# A minibinder against the helical face of phospholipase YtpA

The binder covers a mostly helical patch of phospholipase YtpA from Planctomycetota, where arginines and glutamines sit among aromatic side chains. Its strands lie across one helix, and its loops reach toward the neighbouring ones.

Target sequence: MSEPAIEEFVASDNYLLQGRVWSPVEEPLRATLVVLHGIQSHSGWYDYSCGQLCDAGYRVCFFDRRGSGLNQNQRGHVVHWRRLVQDVVQLLTRIRYQQKLSQQPRPIILQAMSWGGKLAVIIAAQRPDLIDGLALLYPGIKAKVKPTPIQKFQLKLAAQLGIKQKRVEIPLNDPALFTGEAAYQDFIRTDSLALRDVTVSFLQANRALDRMVDEAVGQISCPTLFQLAGRDQIIDNAATEACFKRIAADQKQLIHYPEARHTLEFEPNREQIVIDYVDWLADLNSSRPIS

Starting binder: MTIADAAEQLIAELRKVPASSANASKDVDLEGGDPANVAVWVNGNDFDDDELLTDDDEVVLAVSVFSPKGHTTNLSLTLTLGELRELVEAAK

This is the structural model for those sequences.
Amino acid sequence: MSEPAIEEFVASDNYLLQGRVWSPVEEPLRATLVVLHGIQSHSGWYDYSCGQLCDAGYRVCFFDRRGSGLNQNQRGHVVHWRRLVQDVVQLLTRIRYQQKLSQQPRPIILQAMSWGGKLAVIIAAQRPDLIDGLALLYPGIKAKVKPTPIQKFQLKLAAQLGIKQKRVEIPLNDPALFTGEAAYQDFIRTDSLALRDVTVSFLQANRALDRMVDEAVGQISCPTLFQLAGRDQIIDNAATEACFKRIAADQKQLIHYPEARHTLEFEPNREQIVIDYVDWLADLNSSRPIS
Amino acid sequence: MTIADAAEQLIAELRKVPASSANASKDVDLEGGDPANVAVWVNGNDFDDDELLTDDDEVVLAVSVFSPKGHTTNLSLTLTLGELRELVEAAK
């Protein structure tokens, strides 16, 4: 299994982003995957799948979201949703430029898990020119848990009072929501890099993204994969499937894993789940010209 | 294309959509061949769904220039939309 390198990327406001990059030993690359993690997780959760993808010939560029994982500055905080989008756009642009310099164009696939799917949908709608495919793994575009009217009022009041730095615990404290596997529940419970709370400002950015998801989904035209966890207690699968049906792409596929809990990476059948994803990636490359 | 030309196009894009969802960026090749990402976005989250940008609204102009050696040069300016339009016009 290939080991990742730790890489750095300076965002447009000079925030230093760190991430894990898996690079295949054999040339040429089949494609580059840019990966977005969920709200609590980070690139360190996904060694198994990323290693398998790398062994299959895919470069995996997995930079942790600002304020998450390896990124300690401004922990759990962002000024607005546009900053998060721009971080990814800048990274995609740099990858395109690096490919142009090497004269080796390869497809770029945007992959996202859980909360990261919210960003990925917005990016695919706003900058379709930067990606050649979209892979959404249990995407957090339609959550089962919604803010109560009181919680919405509290966020609105905090914003009016300028209390944007106040920290709010992420309401995903039970590792069993993520996986049924005891070893991975222990990992989630003790992971020092996991994000446990966020600022009010982050929650405002999250709410803004939620309000844009439905329109953005209807604008997605690139080849798209959904992998859904059938026993997911965090994501509303029925509502998410309704979103999938509205995607405008000619090539789209949805795969259900009926016994899986939220985090497919931690499932006993994860080998088959990754094989299914690699098969989708291979079909995409063989049927699409590289531009 | 110049940074000013790109910013002008992005301002036009931002004015076509509600402020709450407004976000615009594009990639340009600068004179000398170095690529840049130019973005213009609203500096705030507190807009109603149908609210449009005005010249008094604060925006961010963000420019990232990439070099062949992997260095990135970044510029970020916060100003009103009206001030940005004036800056773009003056740069022509």

However plausible they look, all structures and binding effects here are computed, not measured. Each mutant is built on and compared with the template, meaning the best design so far.

## Strands 3 and 4 and nearby loops

S64T/N74S changes two polar binder residues. S64 packs against and hydrogen-bonds to target Q90, while N74 bonds to target N14 and the A11 backbone and rests on S12. Modelled in complex, this mutant seems a weaker binder. T64 keeps its hydrogen bond and S74 only the S12 contact, while Q90 loses its packing with binder positions 64 and 66. Serine may be too short at 74, but either change could be responsible.

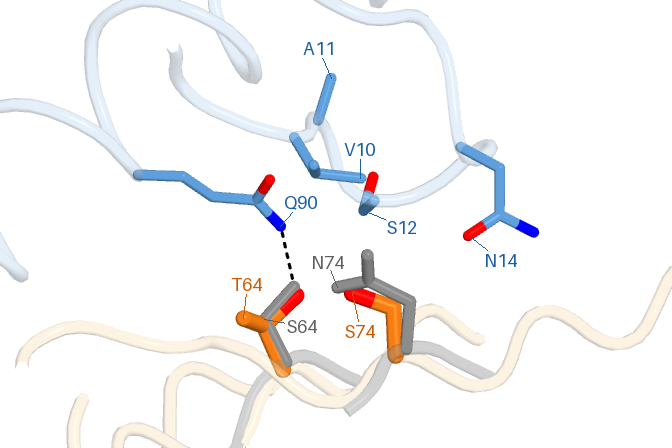
S64T/N74S near target A11, S12, N14 and Q90, with old side chains gray, new ones orange and target residues blue. Throughout, dashed lines are the polar contacts of just the one model drawn; the text counts only contacts that most of the models share.

G44S adds a side chain to a loop glycine whose backbone bonds to target R82. No real effect on binding is predicted. Serine keeps that bond, presumably because it needs only the main chain.

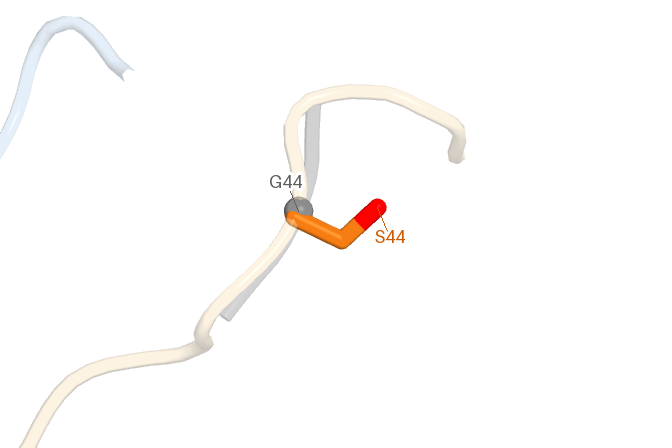
G44S, with no target residue near enough to draw.

D48Y/F66L replaces a loop aspartate with no lasting target contact and a phenylalanine lying across target Q90, T93, R94 and Y97. Predicted recognition is poorer than the template's. Y48 finds no stable partner either, and L66 reaches only R94 and Y97. Losing the broad ring is the likelier cause, though the pair doesn't isolate it.

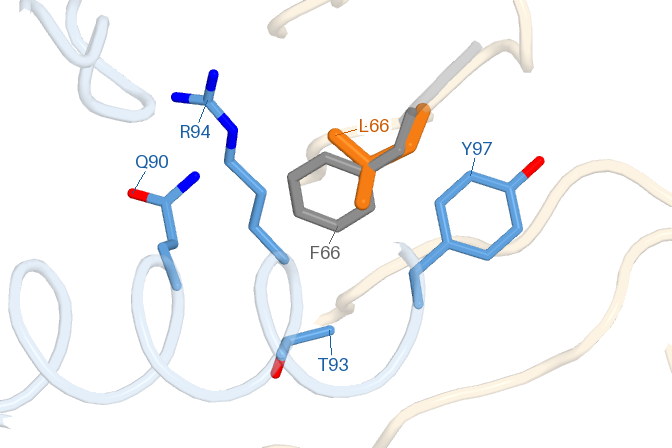
F66L against target Q90, T93, R94 and Y97.

N74Q lengthens the asparagine that bonds to target A11 and N14. The prediction flags a large possible loss of affinity. Q74 bonds to the target's V10 backbone instead and lies against A11 and S12, while binder F66 slips off Q90. With both a shorter and a longer residue missing the original bonds, this site probably suits asparagine's reach.

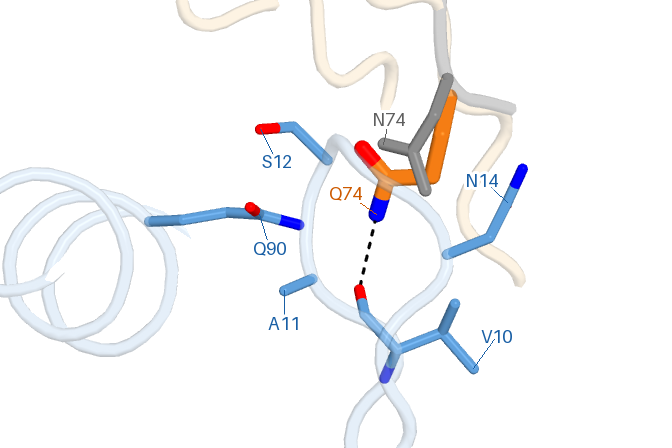
N74Q beside target V10, A11, S12 and N14.

S67A removes a hydroxyl from a residue that only grazes target Y97. Introduced into the template, it leaves computed binding essentially unchanged. Alanine grazes Y97 too, so the hydroxyl appears dispensable.

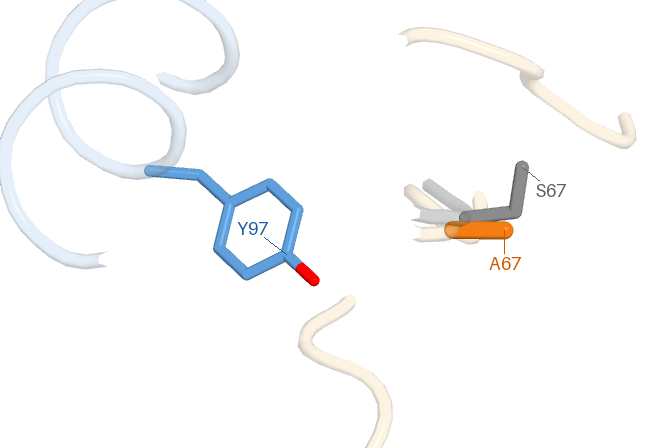
S67A next to target Y97.

## Strands 1 and 2 along the central helix

In D27G/P68D, the original D27 packs against and hydrogen-bonds to target T93, and forms a salt bridge with R127 near the like-charged D129. Binder P68 brushes target Y97 and L101. The modelled mutant appears to bind more weakly. G27 hardly reaches R127, and D68 rests on L101. Binder N37 gains a bond to R127, but binder D49 loses its salt bridge to target R211. Glycine strips contacts and may loosen the strand, although P68D could share the blame.

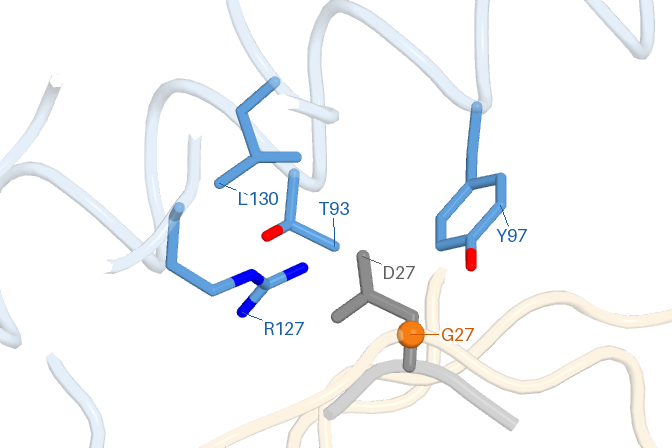
D27G among target T93, Y97, R127 and L130.

P35E/D49Y changes a strand proline resting on target Y97 and the loop aspartate paired with target R211. The prediction is strongly favorable, and this becomes the template. E35 keeps the Y97 contact and forms salt bridges with target R96 and K100, while Y49 has no steady partner. Binder G33 gains a backbone bond to Y97 and binder N45 engages target W81 and Q204, though binder D27 and G44 let go of T93 and R82, respectively. Proline lacks a backbone NH and fits strands poorly, so its removal may help, but the two changes share the credit.

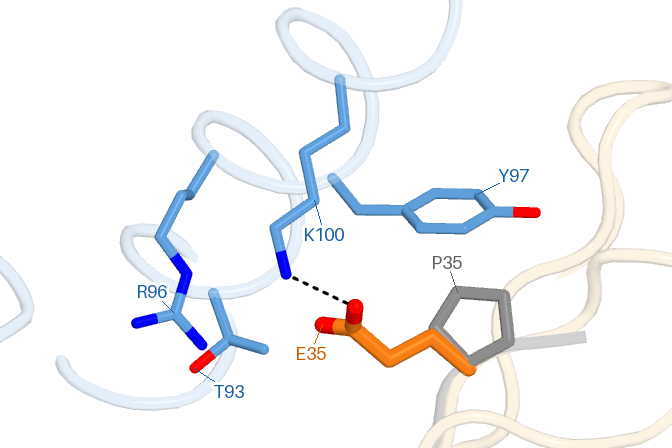
P35E facing target T93, R96, Y97 and K100.

E35Y/S67F puts rings in place of that salt-bridging glutamate and the serine skimming target Y97 and L101. Predicted recognition about equals the template's. Y35 lies against target T93 and Y97, F67 only skims Y97, and binder D27 regains T93. New packing may offset the lost salt bridges, or they may be worth little.

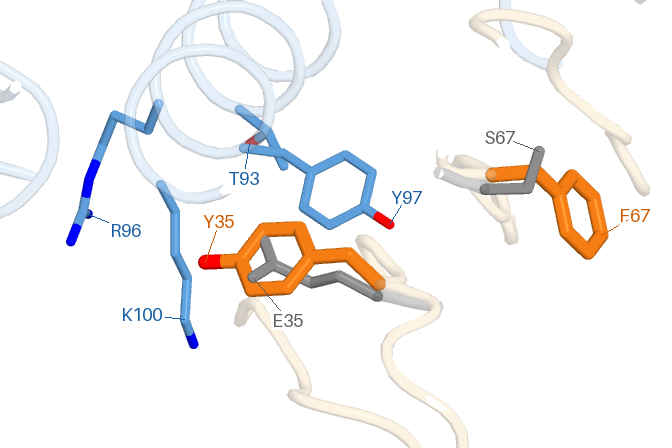
E35Y/S67F with target T93, R96, Y97 and K100.

E35A trims away the carboxylate that pairs with target R96 and K100. The prediction suggests little change in affinity. A35 retains only the Y97 contact, which implies that the earlier gain owes more to losing proline, or to D49Y, than to glutamate's charge.

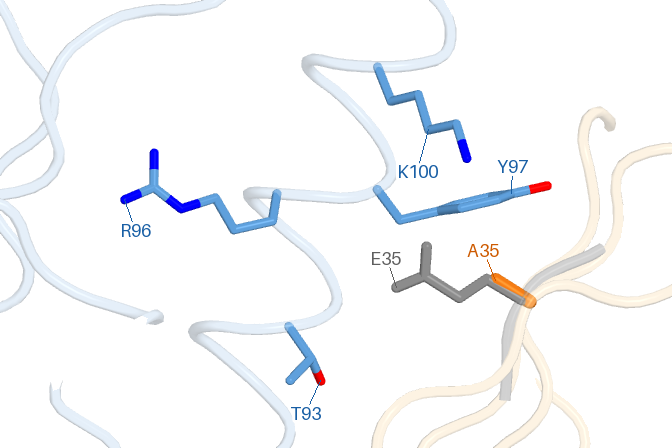
E35A near target R96, Y97 and K100.

N23Y enlarges a strand 1 residue that lies against target W81 and R82 and bonds to Q126. With this change, predicted binding improves, and it joins the template. Y23 extends its packing to target V85 and Q126 and hydrogen-bonds to Q86. Binder G44 regains its R82 bond, while binder F66 loses target Q90 and binder S76 loses target D13 and R83. The ring probably pays its way by covering more nonpolar surface while still offering a polar tip.

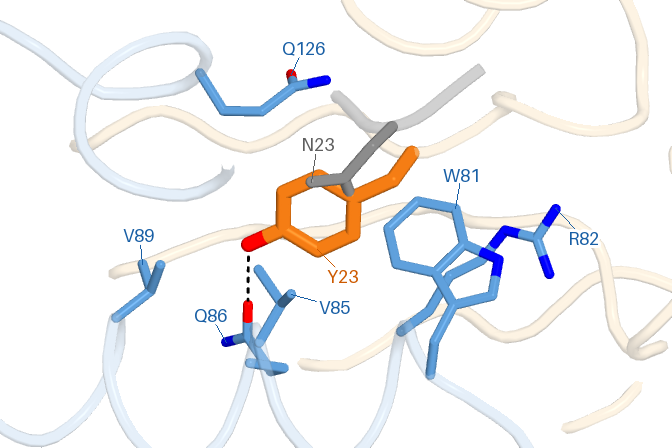
N23Y among target W81, R82, V85, Q86 and Q126.

E35Y, now alone, again replaces the glutamate paired with target R96 and K100. In the modelled complex it seems about as good a binder. Y35 covers target T93 and Y97, and binder D27 recovers its hydrogen bond to T93. Position 35 apparently accepts charged, small and aromatic residues alike.

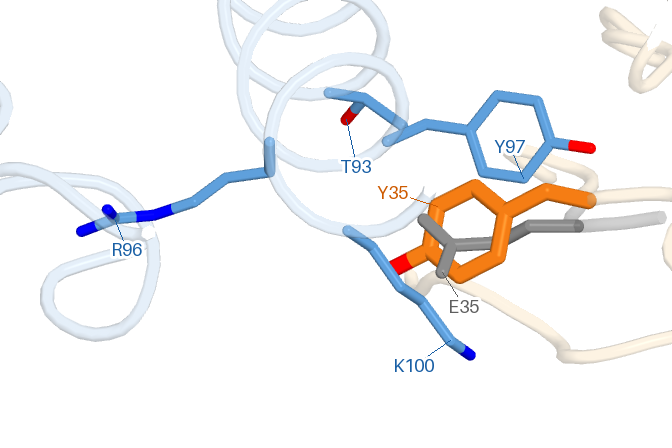
E35Y beside target T93, R96, Y97 and K100.

## Strands 1 and 2 and the loop that follows

D27P/N45L replaces the aspartate contacting target T93, R96 and R127, and a loop asparagine that bonds to the target's V79 backbone and touches H80, Q204 and A205. The computed effect is unfavorable. P27 merely brushes target R127 and D129, and L45 makes no lasting contact. Among other shifts, binder N43 loses its bond to H80, and binder N37 switches from target Q86 to R127. A proline in the strand, a lost polar anchor in the loop, or both could explain it.

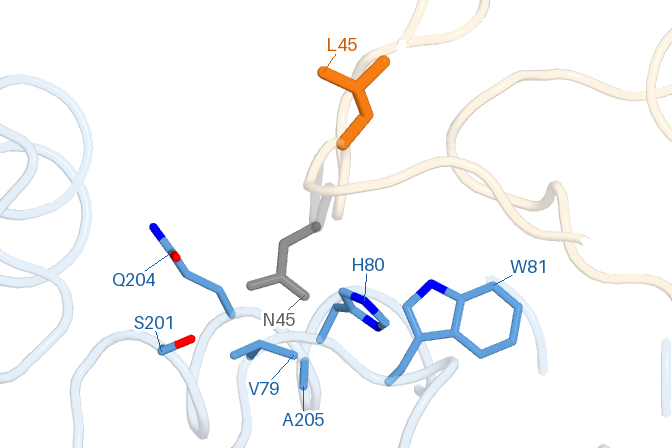
N45L near target V79, H80, Q204 and A205.

W41F/V42Y changes a tryptophan that bonds to target H80 and covers H80, R82, R83 and Q86, plus a valine holding R82 through packing and a backbone bond. Predicted recognition is better than the template's, so both changes are kept. F41 gives up the H80 hydrogen bond and the R83 contact, and Y42 holds R82 as valine did. Binder S20 gains a backbone bond to target W81, and binder N45 adds contacts with target V79 and S201. The changed residues' own contacts don't explain the gain, which may come from the loops settling better.

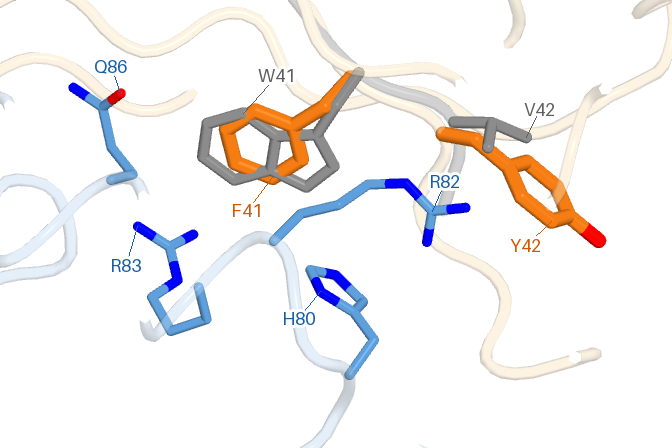
W41F/V42Y against target H80, R82, R83 and Q86.

D27S/F47L shrinks the aspartate at target T93 and R127, and a loop phenylalanine nestled among target L155, K156, Q204, R207, A208 and R211. The prediction marks it as roughly neutral for affinity, so the template stays. S27 hydrogen-bonds to R127, and L47 keeps R207, A208 and the backbone bond to R211. Rearrangements may compensate for the lost contacts: binder D48 replaces D50 as R211's partner, and binder N45 gains a bond to Q204.

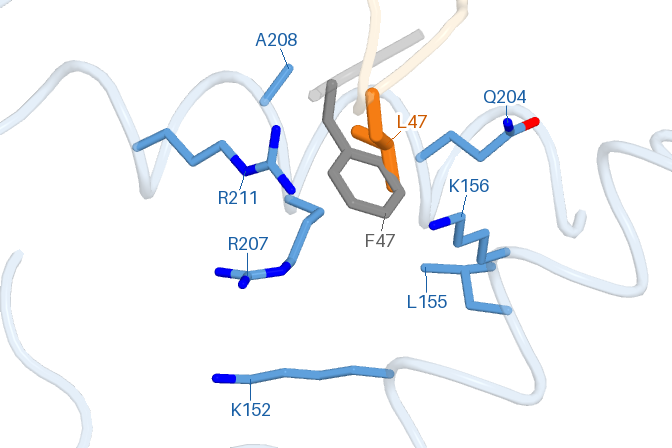
F47L among target L155, K156, Q204, R207, A208 and R211.

## The whole interface

The best design carries N23Y/P35E/W41F/V42Y/D49Y and is predicted to bind far better than the starting one.

Its sequence: MTIADAAEQLIAELRKVPASSAYASKDVDLEGGDEANVAVFYNGNDFDYDELLTDDDEVVLAVSVFSPKGHTTNLSLTLTLGELRELVEAAK

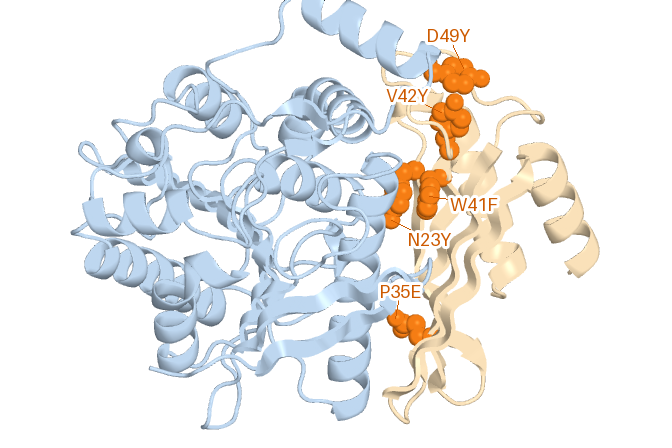
The final complex, with the target pale blue, the binder pale orange and side chains that differ from the start as orange spheres.

The predictions favor aromatic side chains along the target's central helix: binder Y23 over W81 and V85, F41 and Y42 together around R82, and probably F66 across T93, R94 and Y97. Around them they favor well-fitted polar groups, most clearly asparagine at binder position 74, and probably N45 and a partner for target R127 at position 27. The best model also retains backbone hydrogen bonds from the binder to target R82.

Binder positions 44 and 67 look tolerant of the changes tried, as does 35 once proline is gone, and leucine appears acceptable at 47 alongside S27. The predictions argue most firmly against lengthening N74. On the weaker evidence of paired changes, they also discourage shortening it, leucine at 45 or 66, glycine at 27, and proline at strand positions 27 or 35.